A binder for this site on a PilZ domain-containing protein from Nitrospirota faces a mixed chemical problem. Strands carrying both greasy and polar side chains lie beside an acidic loop, with arginines nearby, so nonpolar surface, charges and exposed backbone all have to be accommodated together. The binder here is a nanobody of 116 residues. Every structure is a computer model, and computation, not measurement, decides whether a mutation strengthens, weakens or maintains binding.

Target sequence: MVDKRQHIRVPFSGKARLSTQDDVPVDVTISNMSFGGLLFHTSHLFDLGKQVVINITGTHEDTSFREMVTGKIVAVHRGPVGNSFGIRFISYLTQEKSPCLYSWVDSHEGKPIPSFLRNSTGAV

Starting nanobody: EVQLQASGGGLVQAGGSLRLSCAASRSISDLYLFGWYRQAPGKQRELVASIRIGFPAQYPDSVKGRFAISRDNAENTVYLQMNSLKPEDTAVYYCNTEDWEGQSFWGQGTQVTVSS

Predicted complex (target, then binder):
Amino acid sequence: MVDKRQHIRVPFSGKARLSTQDDVPVDVTISNMSFGGLLFHTSHLFDLGKQVVINITGTHEDTSFREMVTGKIVAVHRGPVGNSFGIRFISYLTQEKSPCLYSWVDSHEGKPIPSFLRNSTGAV
Amino acid sequence: EVQLQASGGGLVQAGGSLRLSCAASRSISDLYLFGWYRQAPGKQRELVASIRIGFPAQYPDSVKGRFAISRDNAENTVYLQMNSLKPEDTAVYYCNTEDWEGQSFWGQGTQVTVSS
């Protein structure tokens, strides 16, 4: 049974560093997220199914934050200006683990994102 | 700006166990990578255990099954448990960490000597 609110994507603007098991961290940019996933962009290539840890920094309601999420790549889109990747988190965001990311998604529910970005990841 | 202090080395007989500690000068909860390295006289420094945040520990075949790295965020300390020690494990052991920005920090070494 799926809580539909857990898959609603909201716009997100923040810097992030992404790590896999074997590689040094790389810079990525995030364009949207839900409680269960996100879409990121980079010139780097990643395979479907790769587990990643993403260290996200930003500002929410004038508070700086650094929070980490773990997930798997579930969608890959290659493009002329860079690549896009959909991530399914291994567990949904919670206020305990990811208070600022949780608050961001909760407070931005219902704000529009471009439909091509929302559906291109296959992420939850 | 992380200072690391490795300790727990000493003399141990072959087949014995030893636990090394690497105490950090600050919180380790968001440090991306910890590693233990060793260097024997006349040899290159080699990795013997590593742990990345969010991933299982990794070991080379020479120590797999005998060594275990662990993190204790509450104590700001990383450990290396060494079991079934062999004379070939004799070396100076070093701990290391990397932050998410790619900066690397090293502790001073601690001598481990395994007698036959």

Numbering runs sequentially along each chain and follows no antibody scheme. Mutated residues always belong to the nanobody, whose binding loops are CDR1, CDR2 and CDR3, and the residues they touch belong to the target. Each trial is built on the current lead, initially the starting nanobody, and compared with it.

Problem: Glu101 in CDR3 forms a salt bridge with the target's Arg66. Does mutating glutamate 101 to tyrosine improve the modelled fit at the interface?

Solution: No, predicted binding worsens, and the mutation is dropped. The variant has no reliable bound structure. Losing the charge pair may matter at this stage, since neutral tyrosine cannot replace it.

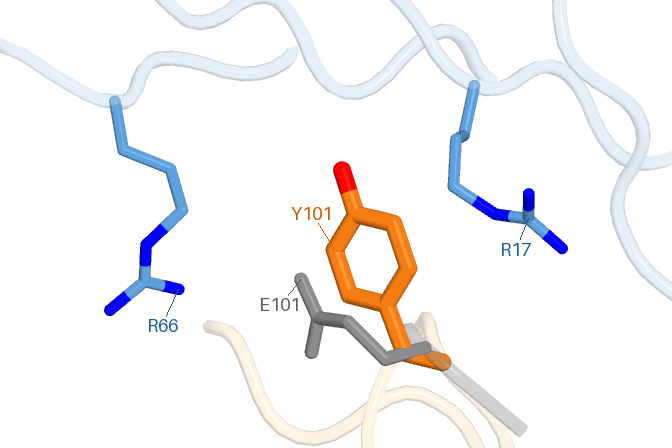
Glutamate 101 to tyrosine near Arg17 and Arg66, with the old side chain gray, the new one orange and target residues blue. Throughout, dashed lines are the polar contacts of just the one model drawn; the discussion ignores those that don't recur across predictions.

Problem: Gln58 in CDR2 rests against Gln21 and hydrogen-bonds to Asp22. What is the impact of glutamine 58 to arginine on predicted binding strength?

Solution: Predicted strength increases, and this becomes the current lead. Arg58 keeps the Gln21 contact and forms a salt bridge with Asp22, so its positive charge probably suits the acidic loop. Elsewhere, the binder's Arg52 gains a hydrogen bond to the Asp23 backbone, while its Phe55 loses contact with Ser19 and Val52.

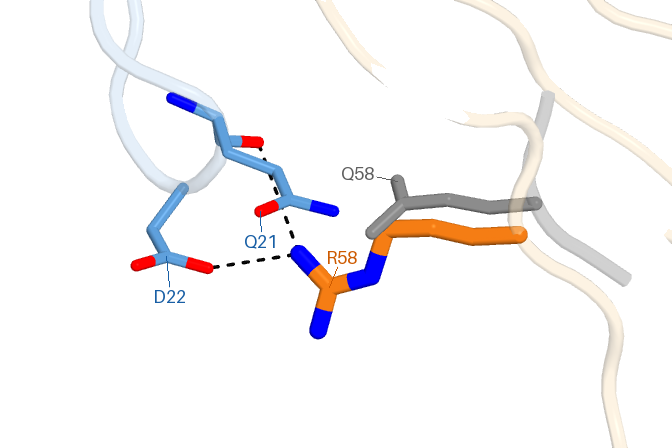
Glutamine 58 to arginine beside the target's Gln21 and Asp22.

Problem: Trp100 in CDR3 makes a backbone hydrogen bond with Arg17 and lies across Arg17, Ser19, Pro25, Val53, Asn55 and Met68 of the target. Does the tryptophan 100 to glutamine variant enhance predicted binding?

Solution: No, it sharply reduces predicted binding and is discarded. No convincing complex emerges. A slim, polar glutamine presumably cannot cover the surface that the broad indole ring spans.

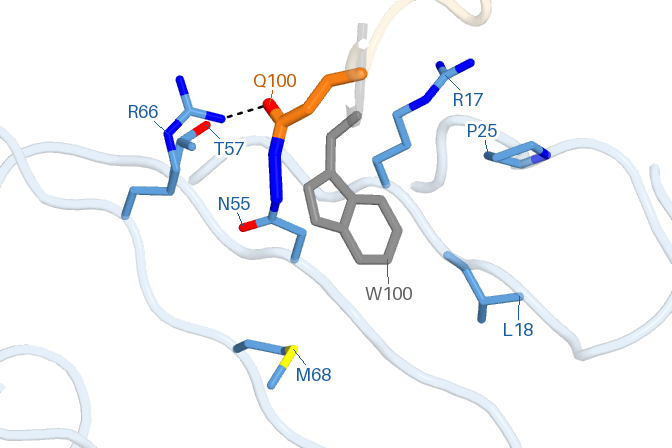
Tryptophan 100 to glutamine among target residues including Arg17, Pro25, Asn55 and Met68.

Problem: Ser104 in CDR3 has no consistent contact with the target. A quick check on serine 104 to glutamate: gain, loss or wash?

Solution: A predicted wash, so serine stays. Glutamate finds no steady partner either, which likely leaves its charge with little to do.

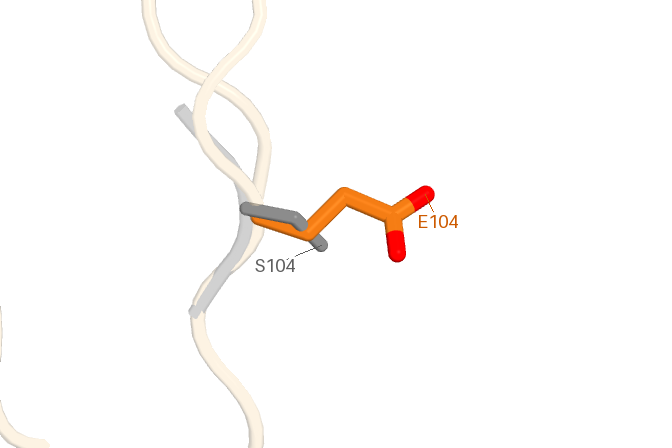
Serine 104 to glutamate, with no target residue close enough to draw.

Problem: Phe55 in CDR2 nestles against Thr20, Gln21, Gln51 and Val53. Does phenylalanine 55 to alanine improve modelled complementarity?

Solution: No, predicted binding becomes far worse, and phenylalanine stays. The variant cannot be placed with confidence. A methyl group probably leaves empty the space that the ring fills between loop and strand.

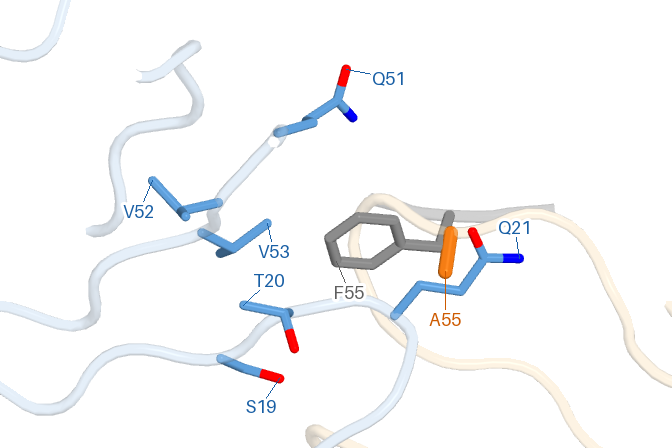
Phenylalanine 55 to alanine, overlaid on the earlier pose near the target's Thr20, Gln21, Gln51 and Val53.

Problem: Tyr32 in CDR1 leans on Ser19 and Pro25. How does tyrosine 32 to asparagine affect predicted binding strength?

Solution: Computed strength increases, and Asn32 joins the current lead. It only grazes those same residues, so the contacts do not explain the gain. A smaller side chain may let neighboring binder residues settle more comfortably.

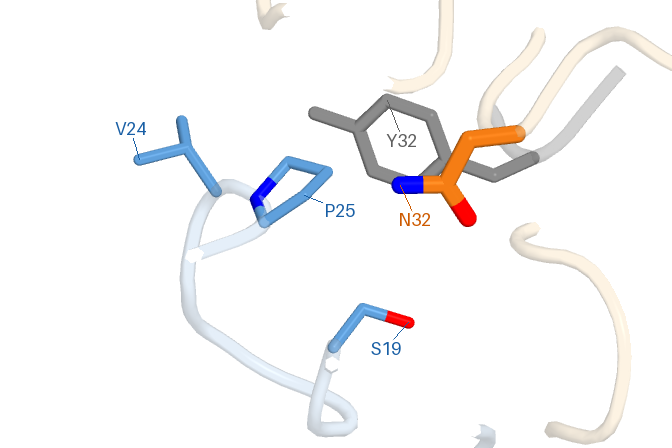
Tyrosine 32 to asparagine near the target's Ser19, Val24 and Pro25.

Problem: Arg52 in CDR2 hydrogen-bonds to the backbone of Thr20 and Gln21 and also presses against Gln21. Is the arginine 52 to methionine variant expected to enhance binding?

Solution: No, expected binding falls steeply, and the variant is set aside without a dependable pose. Methionine is long and flexible but has no charge or side-chain hydrogen-bond donor, so it likely leaves the loop's backbone carbonyls unsatisfied.

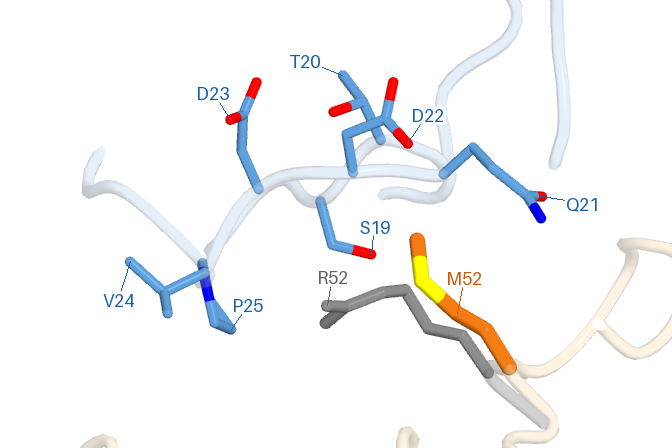
Arginine 52 to methionine, overlaid on the earlier pose along the target loop from Thr20 to Pro25.

Problem: Asp30 in CDR1 just brushes Arg66. Is aspartate 30 to tyrosine a gain, a loss or a wash?

Solution: The prediction is a wash, and aspartate remains. Tyr30 lies against Arg66 and Met68, but this extra packing may only make up for removing a negative charge near the arginine.

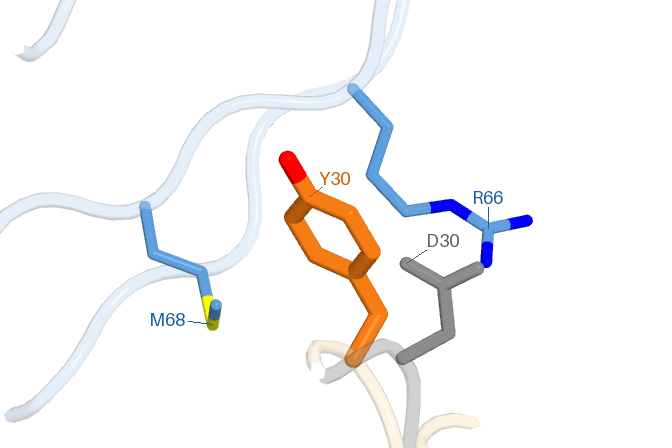
Aspartate 30 to tyrosine beside the target's Arg66 and Met68.

Problem: Phe55 still contacts Thr20, Gln21, Gln51 and Val53. Does phenylalanine 55 to glutamate improve the modelled fit?

Solution: No, predicted binding worsens greatly, and the current lead stands. No trustworthy pose is found. Glutamate lacks the ring's flat face, and partly burying its charge beside a valine is probably costly.

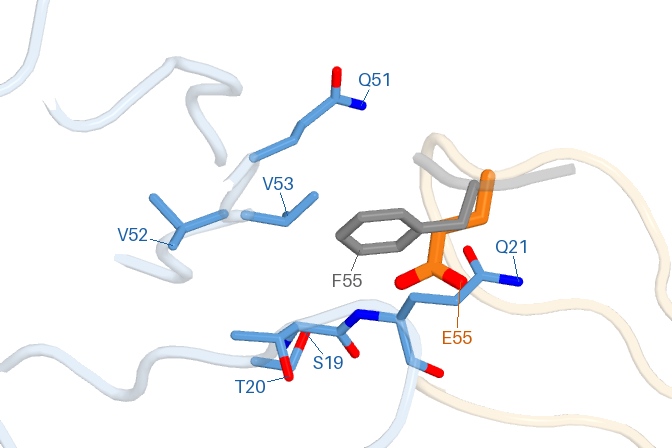
Phenylalanine 55 to glutamate, overlaid on the earlier pose near the target's Thr20, Gln21, Gln51 and Val53.

Problem: In the current lead, Glu101 makes only glancing contact with Arg17. What does glutamate 101 to phenylalanine do to predicted binding strength?

Solution: Predicted strength is essentially unaffected, so glutamate is kept. Phe101 packs against Arg17. Unlike the earlier tyrosine mutation, this one breaks no salt bridge, which may be why an aromatic ring is tolerated here.

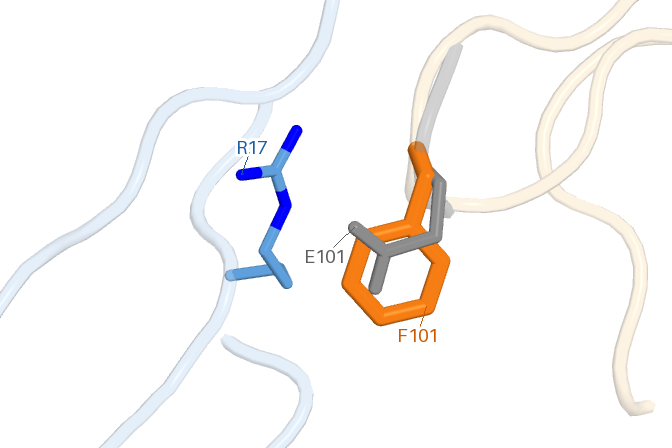
Glutamate 101 to phenylalanine beside the target's Arg17.

Problem: Arg52 touches Gln21 and donates hydrogen bonds to the Thr20 and Gln21 backbone. Does the arginine 52 to lysine variant enhance computed binding?

Solution: Yes, it enhances computed binding and becomes the current lead. Lys52 preserves those interactions and also bonds to the Asp23 backbone, while the binder's Asp30 now packs against Arg66. Lysine retains the charge and donors that methionine lacks, and its compact tip may fit the loop's carbonyls better than arginine's wide, flat one.

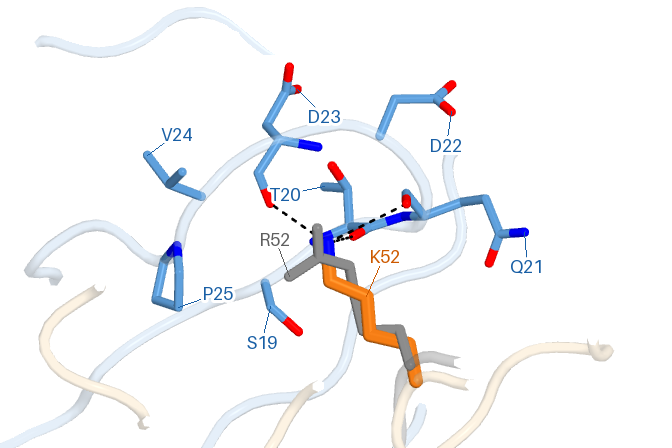
Arginine 52 to lysine by the target's Thr20, Gln21, Asp22 and Asp23.

Problem: Ser104 still has no lasting target contact. On this lead, is serine 104 to glutamate a gain, a loss or a wash?

Solution: Again a predicted wash, and it is not carried forward. Glu104 also stays clear of the target, suggesting that this position lies outside the interface.

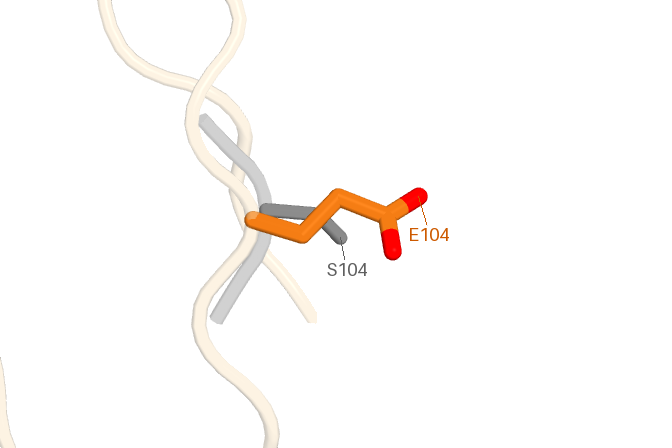
Serine 104 to glutamate, with no target residue near enough to show.

Problem: Phe55 now sits against Thr20, Gln21, Gln51, Val52 and Val53. Does phenylalanine 55 to threonine improve modelled complementarity?

Solution: No, predicted binding is much worse, and the mutation is dropped. The model gives no secure placement. Short, branched threonine probably cannot reach across the surface the ring covers.

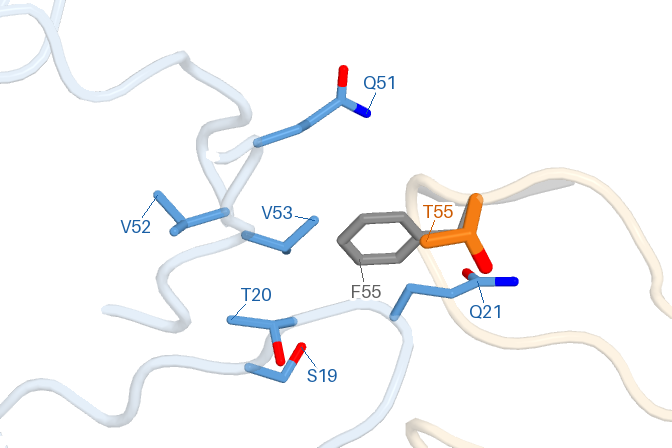
Phenylalanine 55 to threonine, overlaid on the earlier pose near the target's Thr20, Gln21 and Gln51 through Val53.

Problem: Leu33 in CDR1 has no steady target contact, and Gly102 in CDR3 skims Arg17. What is the joint impact of leucine 33 to arginine and glycine 102 to valine on predicted binding strength?

Solution: Predicted strength increases, and both enter the current lead. Arg33 has no regular partner on the target, while Val102 packs against Val24 and Pro25. That nonpolar contact is a plausible contributor, but neither mutation is tested alone, so neither can take the credit.

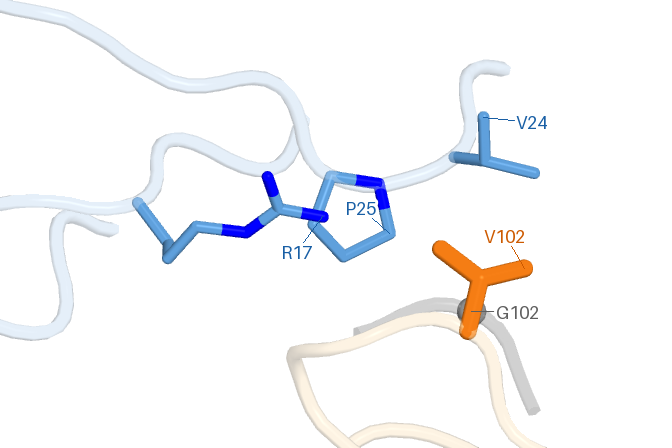
Glycine 102 to valine near the target's Arg17, Val24 and Pro25.

Problem: Phe55 here contacts Ser19, Thr20, Gln21, Gln51, Val52 and Val53. Does the phenylalanine 55 to isoleucine variant enhance predicted binding?

Solution: No, predicted binding drops sharply, and phenylalanine is retained. The bound arrangement becomes uncertain. Since isoleucine is also hydrophobic, greasiness alone seems insufficient, and the ring's size and flat shape probably matter.

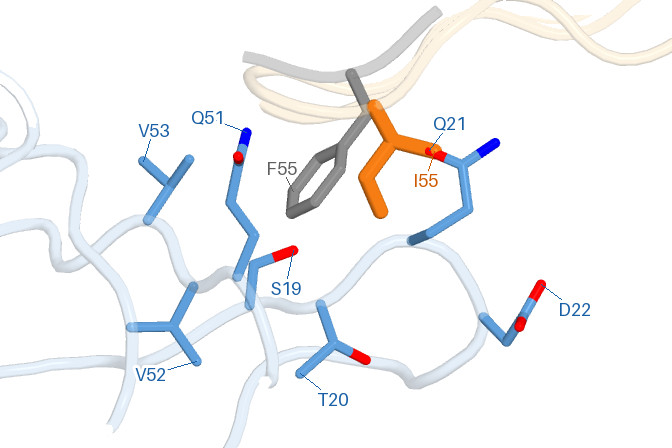
Phenylalanine 55 to isoleucine, overlaid on the earlier pose near the target's Ser19 through Asp22 and Gln51 through Val53.

Problem: Lys52 touches Gln21 and bonds to the backbone of Thr20, Gln21 and Asp23, while Phe55 covers Ser19 through Gln21 and Gln51 through Val53. Are lysine 52 to leucine and phenylalanine 55 to glutamine together a gain, a loss or a wash?

Solution: A large predicted loss, with no credible pose, so neither is kept. The pair removes both a charged donor and an aromatic ring. Earlier trials suggest either could hurt, but their shares cannot be separated.

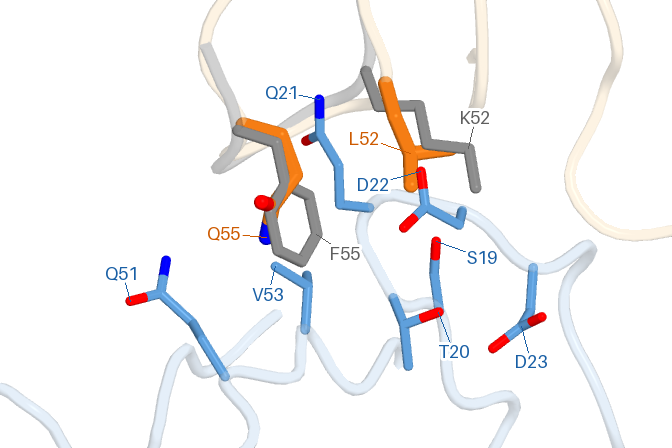
Lysine 52 to leucine and phenylalanine 55 to glutamine, overlaid on the earlier pose near the target's Ser19 through Asp23, Gln51 and Val53.

Problem: Gly54 in CDR2 makes a backbone hydrogen bond with Gln51. Does glycine 54 to asparagine improve the modelled fit?

Solution: No, predicted binding is about the same, and glycine stays. Asn54 keeps that bond and adds one to Thr70. The new bond may earn little because it replaces similar bonds to water.

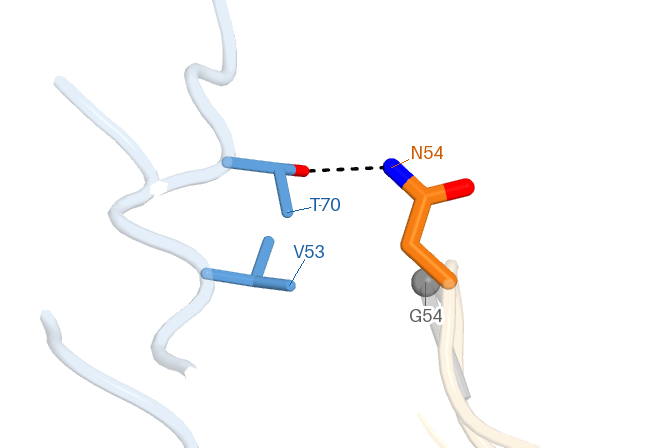
Glycine 54 to asparagine near the target's Val53 and Thr70.

Problem: Phe55 remains against Ser19 through Gln21 and Gln51 through Val53. On this lead, how does phenylalanine 55 to glutamate affect predicted binding strength?

Solution: Predicted strength decreases greatly, and the current lead stands. Again no reliable complex forms in the model, suggesting that gains elsewhere cannot compensate for losing the ring.

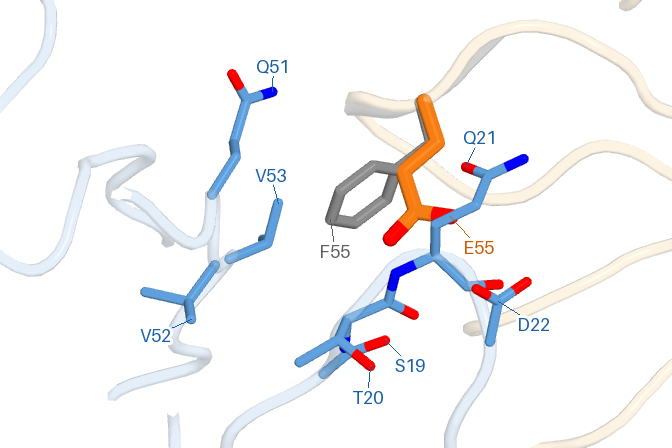
Phenylalanine 55 to glutamate, overlaid on the earlier pose near the target's Ser19 through Asp22 and Gln51 through Val53.

The best design overall carries tyrosine 32 to asparagine, leucine 33 to arginine, arginine 52 to lysine, glutamine 58 to arginine and glycine 102 to valine. It is predicted to bind far better than the starting nanobody, with a confidently modelled interface.

Final nanobody: EVQLQASGGGLVQAGGSLRLSCAASRSISDLNRFGWYRQAPGKQRELVASIKIGFPARYPDSVKGRFAISRDNAENTVYLQMNSLKPEDTAVYYCNTEDWEVQSFWGQGTQVTVSS

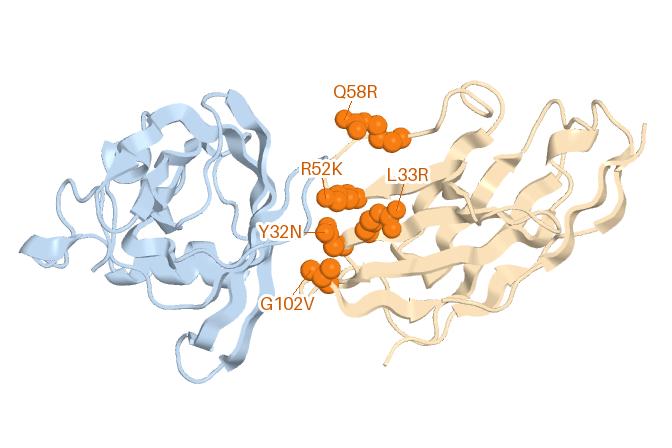
The whole final complex, with the target pale blue, the binder pale orange and side chains that differ from the start as orange spheres.

For this target, the predictions favor two aromatic anchors on the binder: Phe55 between the target's Gln21 loop and Val53 strand, and Trp100 spanning its Arg17, Pro25, Val53 and Met68. They also favor positive side chains facing the acidic loop, with lysine at binder position 52 bonding to the backbone and arginine at 58 pairing with Asp22.

Around this core, the predictions prefer asparagine to tyrosine at binder position 32, where it hydrogen-bonds to the target's Ser19 in the final model. Valine at 102, against the target's Val24 and Pro25, is supported only together with arginine at 33. The binder's Asp30 and Glu101 end in salt bridges with Arg66 and Arg17 respectively, though each tolerates an aromatic replacement on a lead where its bridge is absent. The mutations tried at 54 and 104 make little predicted difference. What the models advise against most strongly is replacing either anchor with a smaller, nonaromatic side chain, or giving up the charged hydrogen-bond donor at position 52.